# Tuning a nanobody against an OB domain-containing protein

The target is an OB domain-containing protein from Actinomycetota.

Target sequence: MGIRAFGKRLTADNLEIDSERLCERFKDYDFVNIADLKSRTRTKLAGEIKRMRIKPRSGVPAVELVINDGTGEATIIFSGRRNIPGVDHGKCIMVDGVPHRDGGRLVVLNPAYTLLG

Starting nanobody, numbered sequentially rather than by an antibody scheme: EVQLVESGGGLVQPGGSLTLSCAASGFTLSSYDLAWYRQAPGKKRELVAYIFIDGGTVYMKSVKGRFTISRDNAKNSVYLQMNSLRAEDTAVYYCAAWNPETGLDYWGQGTLVTVSS

Backbone model:
Amino acid sequence: MGIRAFGKRLTADNLEIDSERLCERFKDYDFVNIADLKSRTRTKLAGEIKRMRIKPRSGVPAVELVINDGTGEATIIFSGRRNIPGVDHGKCIMVDGVPHRDGGRLVVLNPAYTLLG
Amino acid sequence: EVQLVESGGGLVQPGGSLTLSCAASGFTLSSYDLAWYRQAPGKKRELVAYIFIDGGTVYMKSVKGRFTISRDNAKNSVYLQMNSLRAEDTAVYYCAAWNPETGLDYWGQGTLVTVSS
């Protein structure tokens, strides 16, 4: 019996993927360190969600995530949405998108993403 | 019936190459992120390579430059080209499809790769 819905999770058996181990393994993958991100260059990054809030931007609903990979923080914004299924504080996420500067912070708007747990 | 079926595994000498294939039936891969995972005996399953719907990729550093994940939506398939194989690449390889919006996932049953020194 496995879990096929809500969040990418598997029931424990001889195949096990858990959120703590995926978060601990980010350094083993070819993500770009947040400290090394370059604006306006498509990139791939991952980190632990440290803060999450629903915050309108110019009157449009948005989900803001602040992620940390041990080298820095980046803000991921999903505009036009009030929630992202499975996203919560302490979860890990990887994204593929284009960072840019916004108010002195590094922001990735509406990237491709997946939750790592 | 929904299935992912891996093929192309086998016995290969160090330095050799294999191409793993994974074909989907009962659903269309084009709306899914795709991945190859592997599990060596006595170890937990680990992500090897990931390809987003938009074509961005993530690789384990230990396979970067040796392995290439690709997708062919016309053939409803995902591939893993494995070059310069090493003994530590010995594992059962699983393909997976993941819809980040719904959390729905599918997994294959695995194909064995043995790299014999």
């Amino acid at each position: 019996m496995g879990i096929r819905a809500f969040g990418k999770r598997l029931t424990a058996d001889n195949l096990e993927i858990d959120s703590e181990r995926l978060c601990e393994r980010f350094k083993d993958y070819d993500f770009v360190n947040i400290a090394d991100l370059k604006s306006r260059t498509r990139t791939k990054l991952a980190g632990e969600i440290k803060r999450m809030r629903i915050k309108p931007r110019s009157g449009v609903p948005a989900v803001e995530l602040v992620i940390n990979d041990g080298t820095g923080e980046a803000t991921i914004i999903f505009s036009g949405r009030r929630n992202i299924p499975g996203v919560d504080h302490g979860k890990c996420i990887m994204v593929d998108g284009v960072p840019h500067r916004d108010g002195g912070r590094l922001v990735v708007l509406n990237p491709a993403y997946t939750l790592l747990g | 019936e929904v299935q992912l079926v891996e093929s192309g595994g086998g016995l290969v000498q160090p330095g050799g190459s294999l191409t793993l294939s994974c074909a989907a039936s009962g659903f269309t891969l084009s709306s899914y992120d795709l991945a190859w995972y592997r599990q060596a005996p006595g170890k937990k399953r680990e992500l090897v390579a990931y390809i987003f719907i938009d074509g961005g990729t993530v690789y384990m550093k230990s396979v970067k430059g040796r392995f290439t994940i690709s997708r062919d939506n016309a053939k409803n398939s995902v591939y893993l080209q494995m070059n310069s194989l090493r003994a530590e690449d010995t594992a059962v390889y699983y393909c997976a499809a993941w819809n980040p919006e719904t959390g729905l996932d599918y997994w294959g049953q695995g194909t064995l790769v043995t790299v014999s020194s």

All structures and effects on binding described here are computed, not measured.

## Step 1: Y50Q, Y59K, Y106W

Is predicted binding lost with these mutations?

Result: Yes, it falls far below that of the starting design, our first reference. In the binder's CDR2, Tyr50 lies against target Met94 and hydrogen-bonds to Thr114, while Tyr59 holds target Asp30 through its backbone. Tyr106 in CDR3 has no consistent partner. The variant cannot be placed reliably on the target, so the damage cannot be traced to one mutation.

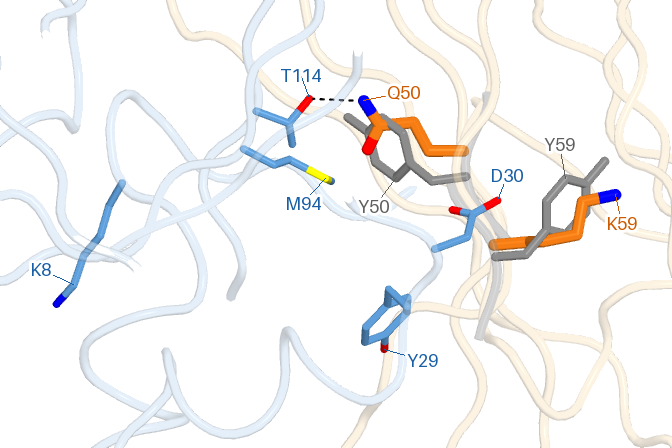
Y59K and Y50Q, with old side chains in gray, new ones in orange, and target residues including Asp30, Met94 and Thr114 in blue. These views use one predicted model apiece and draw its polar contacts as dashes; some don't hold up in repeat predictions, and the text doesn't count them.

## Step 2: F52I

Does the F52I variant retain less predicted affinity than the reference?

Result: Yes, much less. Phe52 in CDR2 nestles against target Met94, Asp96, Ala112 and Tyr113. Isoleucine meets target Thr114 instead, the binder shifts, and its Tyr50 loses target Met94. A smaller, branched side chain apparently cannot replace the flat ring.

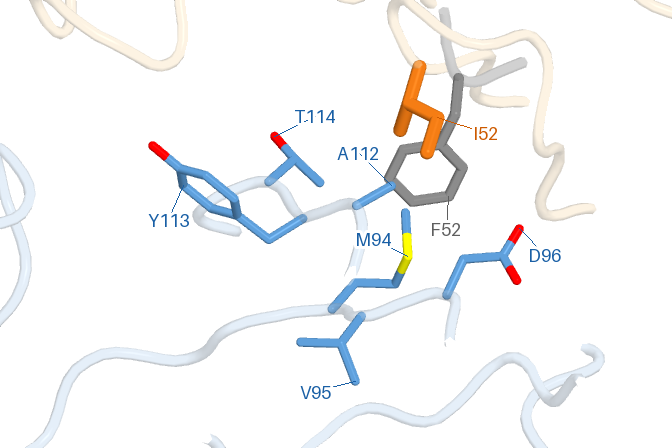
F52I with target Met94, Asp96, Ala112, Tyr113 and Thr114.

## Step 3: Y50H, F52M, D105Q

Is this trio expected to enhance or reduce affinity?

Result: It is expected to reduce it sharply. In a shifted pose, binder His50 lacks tyrosine's hydrogen bond to target Thr114, and Met52 misses target Tyr113. Gln105 in CDR3 only grazes the target, as aspartate does. Either CDR2 loss could contribute.

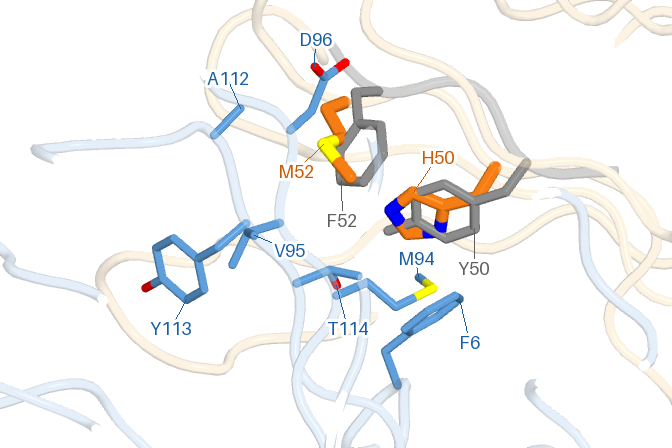
F52M and Y50H with target Met94, Asp96, Tyr113 and Thr114.

## Step 4: F52E

What is the expected binding outcome of F52E?

Result: Probably much weaker binding. No dependable pose emerges, but the likely cost is trading the binder's aromatic packing for a negative charge beside target Asp96.

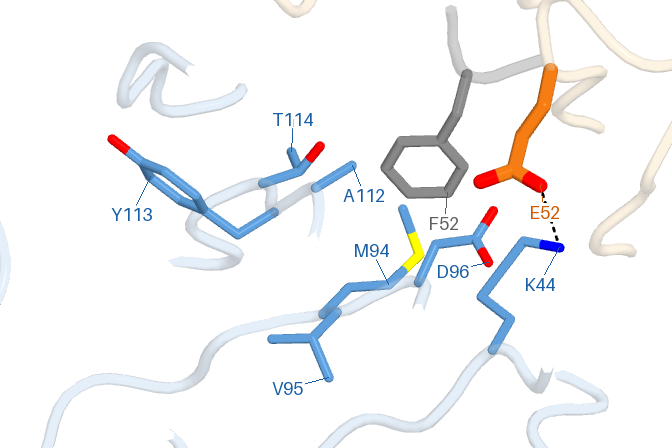
F52E with target Met94, Asp96, Ala112 and Tyr113.

## Step 5: W98F, D105E

Do these CDR3 mutations make the modelled association less stable?

Result: No, stability is about the same, and the reference stays. Binder Phe98 loses tryptophan's hydrogen bond to target Thr114, while the longer Glu105 reaches target Arg9 as the pose moves. The effects may cancel, or both may be small.

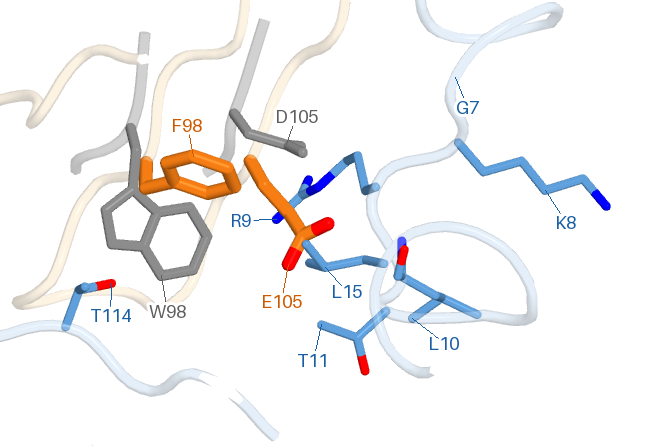
D105E and W98F with target Lys8, Arg9, Leu10 and Thr114.

## Step 6: D54T

Is D54T predicted to improve on the reference?

Result: Yes, and it becomes the new reference. Asp54 in CDR2 forms a salt bridge with target Arg42 but also sits near the negative Asp96. Threonine gives up that bridge and hydrogen-bonds to target Asp96. Replacing repulsion with a hydrogen bond seems worth more than the lost ion pair.

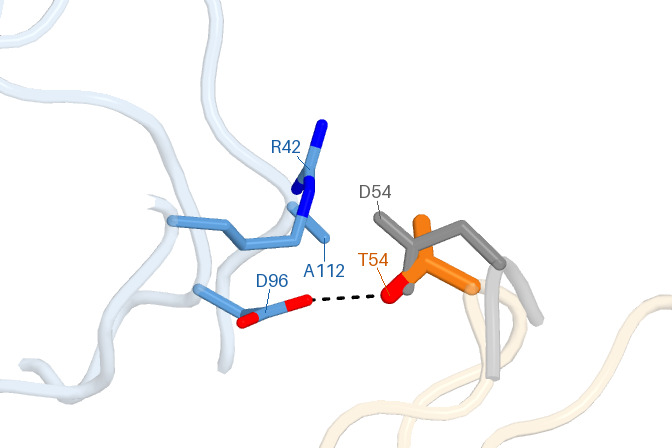
D54T with target Arg42, Asp96 and Ala112.

## Step 7: T57Y, V58E, P100I

Is predicted binding lost with these three mutations?

Result: Yes, it declines steeply, leaving no trustworthy pose. In the reference, CDR2 Thr57 bonds to target Lys44 through its backbone, and Val58 rests against target Tyr29, Phe31 and Lys44. CDR3 Pro100 makes only glancing contact. Glutamate may suit that aromatic patch poorly, though it is not tested alone.

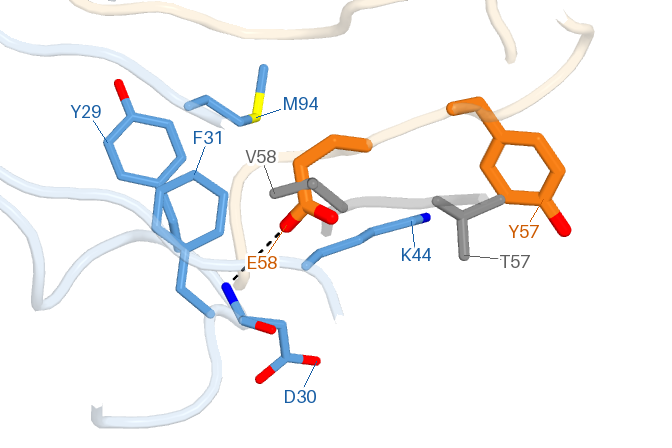
V58E and T57Y with target Tyr29, Phe31 and Lys44.

## Step 8: F52I, V58I, Y59W

Does this CDR2 variant retain less computed affinity than the reference?

Result: Yes, far less, and its placement is uncertain. F52I, already harmful alone in the starting design, again removes the ring from the target's Met94 patch. That could mask any effect of the binder's bulkier Ile58 and Trp59.

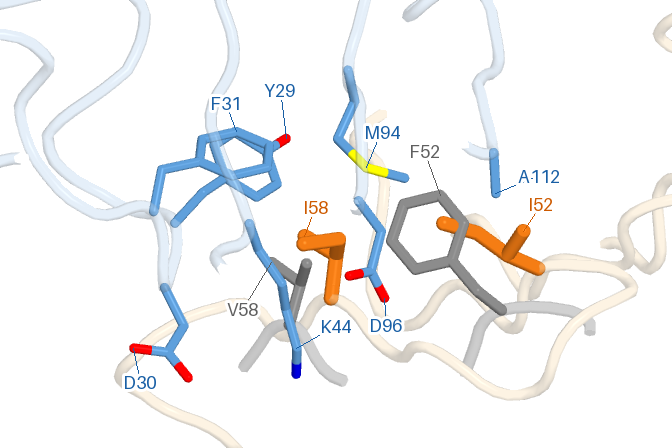
F52I and V58I with target Tyr29, Phe31, Met94 and Asp96.

## Step 9: D33L, F52S, D105L

Should we expect these mutations to raise or lower affinity?

Result: The prediction is a large drop, with no reliable pose. In CDR1, leucine cannot reproduce Asp33's hydrogen bond to target Thr114, and serine offers little of binder Phe52's packing surface. Binder Asp105 has no regular contact to lose, making the other two mutations the likelier causes.

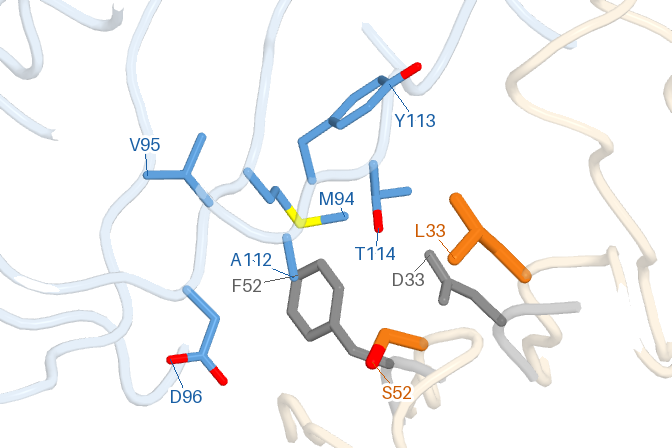
F52S and D33L with target Met94, Asp96, Tyr113 and Thr114.

## Step 10: D33N, D105E

What is the expected effect of this pair on binding?

Result: Probably little change, so neither is kept. Binder Asn33 hydrogen-bonds to the backbone of target Tyr113 instead of to Thr114, and Glu105 brushes target Lys8 and Leu15. Binder Trp98 and Pro100 also gain contact with target Tyr113, without evident benefit.

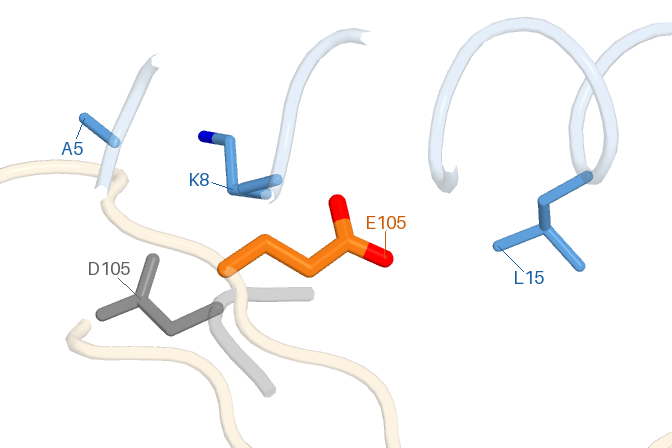
D105E with target Ala5, Lys8 and Leu15.

## Step 11: P100N, G103H

Do these CDR3 mutations destabilize the predicted complex?

Result: No, it is about as stable, and the reference stands. Where proline only skims target Tyr113 and Thr114, Asn100 packs against and hydrogen-bonds to both. Binder His103 newly reaches target Pro85, while Trp98 loses target Thr114. The contacts alone do not explain why these additions bring no gain.

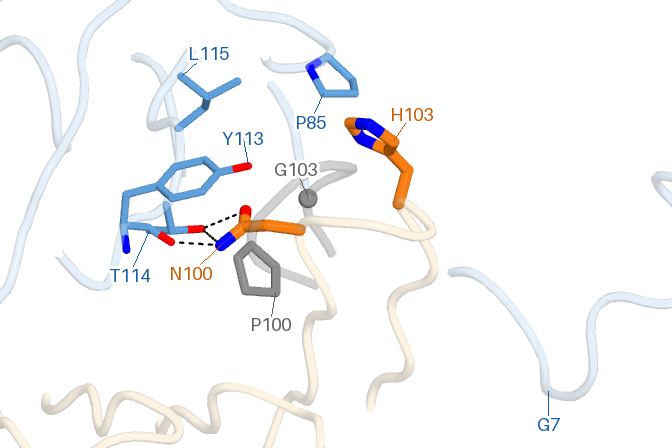
P100N and G103H with target Pro85, Tyr113 and Thr114.

## Step 12: Y50V, T54F, Y59W

Is this CDR2 variant predicted to be an improvement?

Result: No, it is a large step backward. The binder shifts, and its Val50 loses tyrosine's hold on target Met94 and Thr114. Binder Phe54 leans on target Asp96 and Ala112 without threonine's hydrogen bond. Binder Trp59 keeps the backbone bonds to target Asp30, so suspicion falls mainly on the other two mutations.

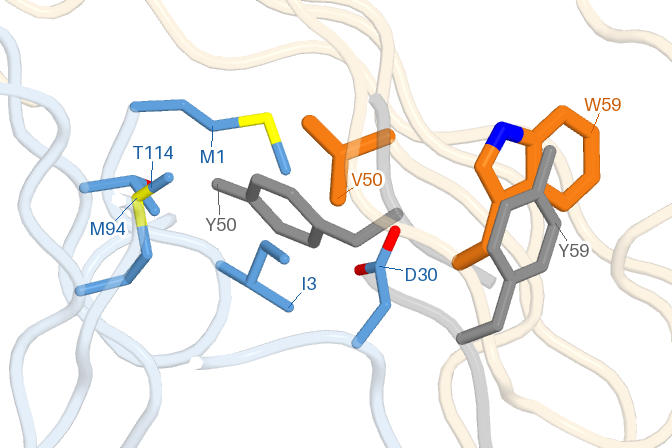
Y59W and Y50V with target Asp30, Met94 and Thr114.

## Step 13: F52V, G56K

Is modelled binding lost with this CDR2 pair?

Result: Yes, it drops heavily, and no convincing pose is found. Valine removes the binder's Phe52 ring, a plausible cause given the earlier substitutions. Binder Gly56 lies just within reach of target Asp96, but whether lysine could exploit that charge remains unknown.

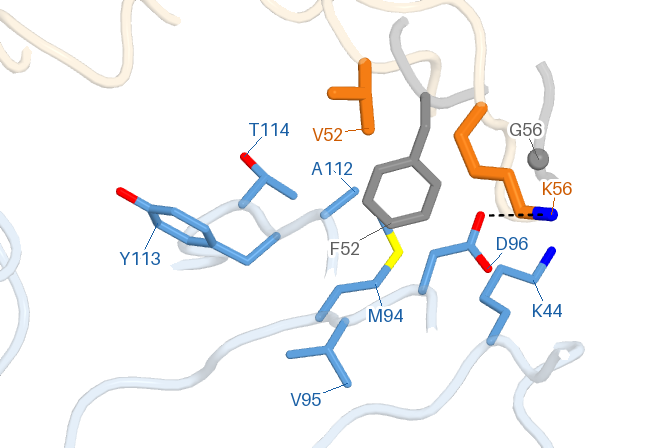
F52V and G56K with target Lys44, Met94, Asp96 and Tyr113.

## Step 14: E101W

Does the E101W variant retain less predicted affinity than the reference?

Result: No, it retains about the same, and the reference is unchanged. Glu101 in CDR3 forms a salt bridge with target Arg81, whereas tryptophan lies against that arginine in an altered pose. The exchange looks roughly even.

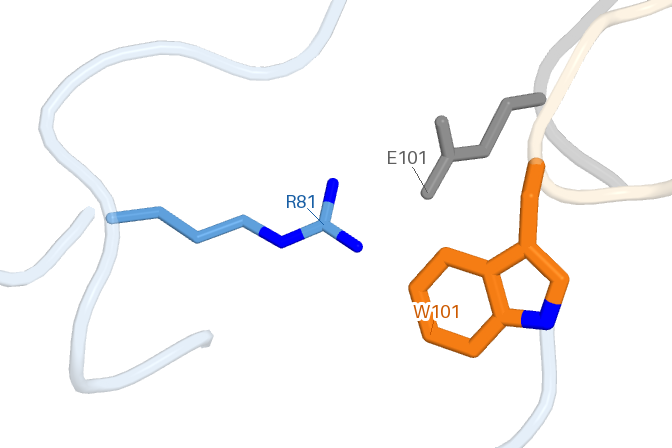
E101W with target Arg81, with the old binder overlaid on the new pose.

## Step 15: G56T, W98Q

Is this pair expected to enhance or reduce affinity?

Result: It is expected to enhance it, and both mutations join D54T in the reference. In CDR2, Thr56 turns glycine's marginal contact into packing against target Lys44 and Asp96, plus a hydrogen bond to Asp96. In CDR3, Gln98 gives up most of tryptophan's contact with target Thr114.

As the pose adjusts, binder Pro100 settles against target Tyr113, and binder Asp33 loses its bond to target Thr114. Thr56 offers the more visible explanation, but neither mutation is tested alone.

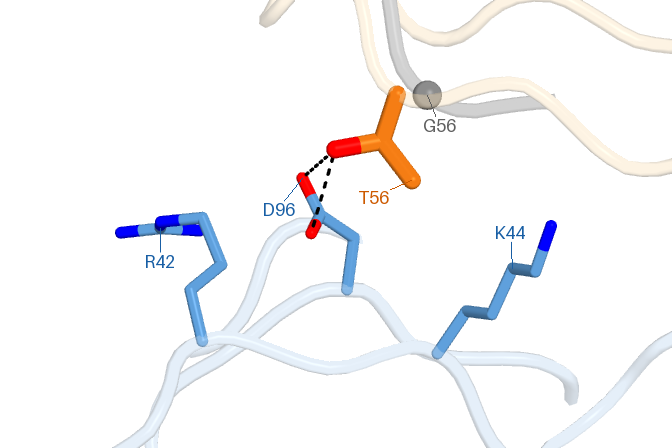
G56T with target Arg42, Lys44 and Asp96.

## Step 16: E101W, T102L, G103A

What is the expected binding outcome of these CDR3 mutations?

Result: Probably improved binding, and all three are kept. Binder Trp101 exchanges glutamate's salt bridge for broad contact with target Phe78, Arg81, Ile84 and Tyr113, a largely hydrophobic patch suited to a big ring. Binder Leu102, like the threonine it replaces, finds no lasting partner, and Ala103 just brushes target Pro85. Elsewhere, binder Lys61 loses contact with target Asp30.

In step 14, the same tryptophan reaches only target Arg81. Its new neighbors or the step 15 mutations may help seat it, so the credit belongs to the combination.

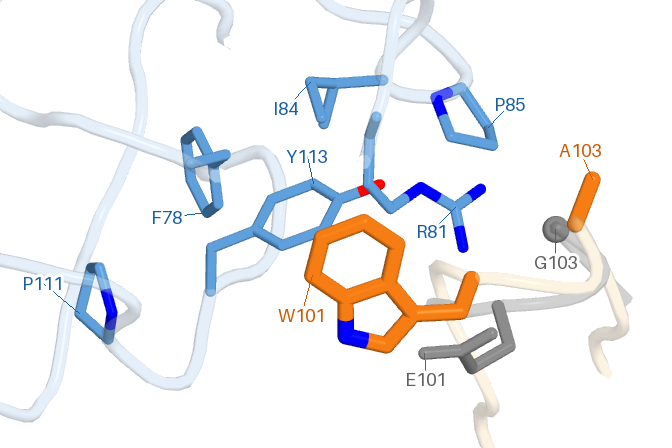
E101W and G103A with target Phe78, Arg81, Ile84, Pro85 and Tyr113.

## The resulting design

The best design carries D54T, G56T, W98Q, E101W, T102L and G103A. Its interface is confidently modelled, and its predicted binding is far better than that of the starting nanobody.

Final sequence: EVQLVESGGGLVQPGGSLTLSCAASGFTLSSYDLAWYRQAPGKKRELVAYIFITGTTVYMKSVKGRFTISRDNAKNSVYLQMNSLRAEDTAVYYCAAQNPWLALDYWGQGTLVTVSS

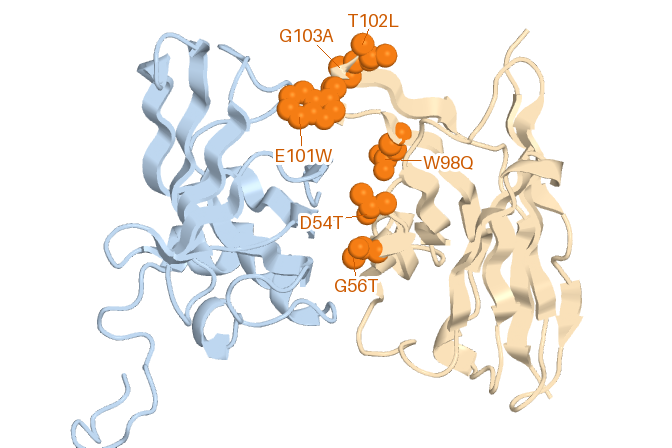
The whole final complex, with the target in pale blue, the binder in pale orange, and side chains that differ from the start as orange spheres.

## What this target wants from a binder

The predictions favor an aromatic core in CDR2, with Phe52 against target Met94, Asp96, Ala112 and Tyr113, and Tyr50 against target Met94 and Thr114. The evidence is firmer for Phe52, since Tyr50 changes only alongside other mutations.

Around that core, they favor small, neutral hydrogen-bond donors facing target Asp96, here threonines at binder positions 54 and 56. In CDR3, they favor a large aromatic at 101 for the target's Phe78 and Ile84 patch, though the gain appears only together with other mutations.

The modelled interface also rests on nonpolar binder Leu47, Val58 and Met60 around target Tyr29. Binder Thr57, Tyr59 and Lys61 add backbone hydrogen bonds, and Lys64 forms a salt bridge with target Asp30.

Above all, the predictions argue against aliphatic, polar or charged replacements for binder Phe52. They also disfavor an acidic side chain beside target Asp96 and, more tentatively, a smaller residue at binder position 50 or a negative charge at 58.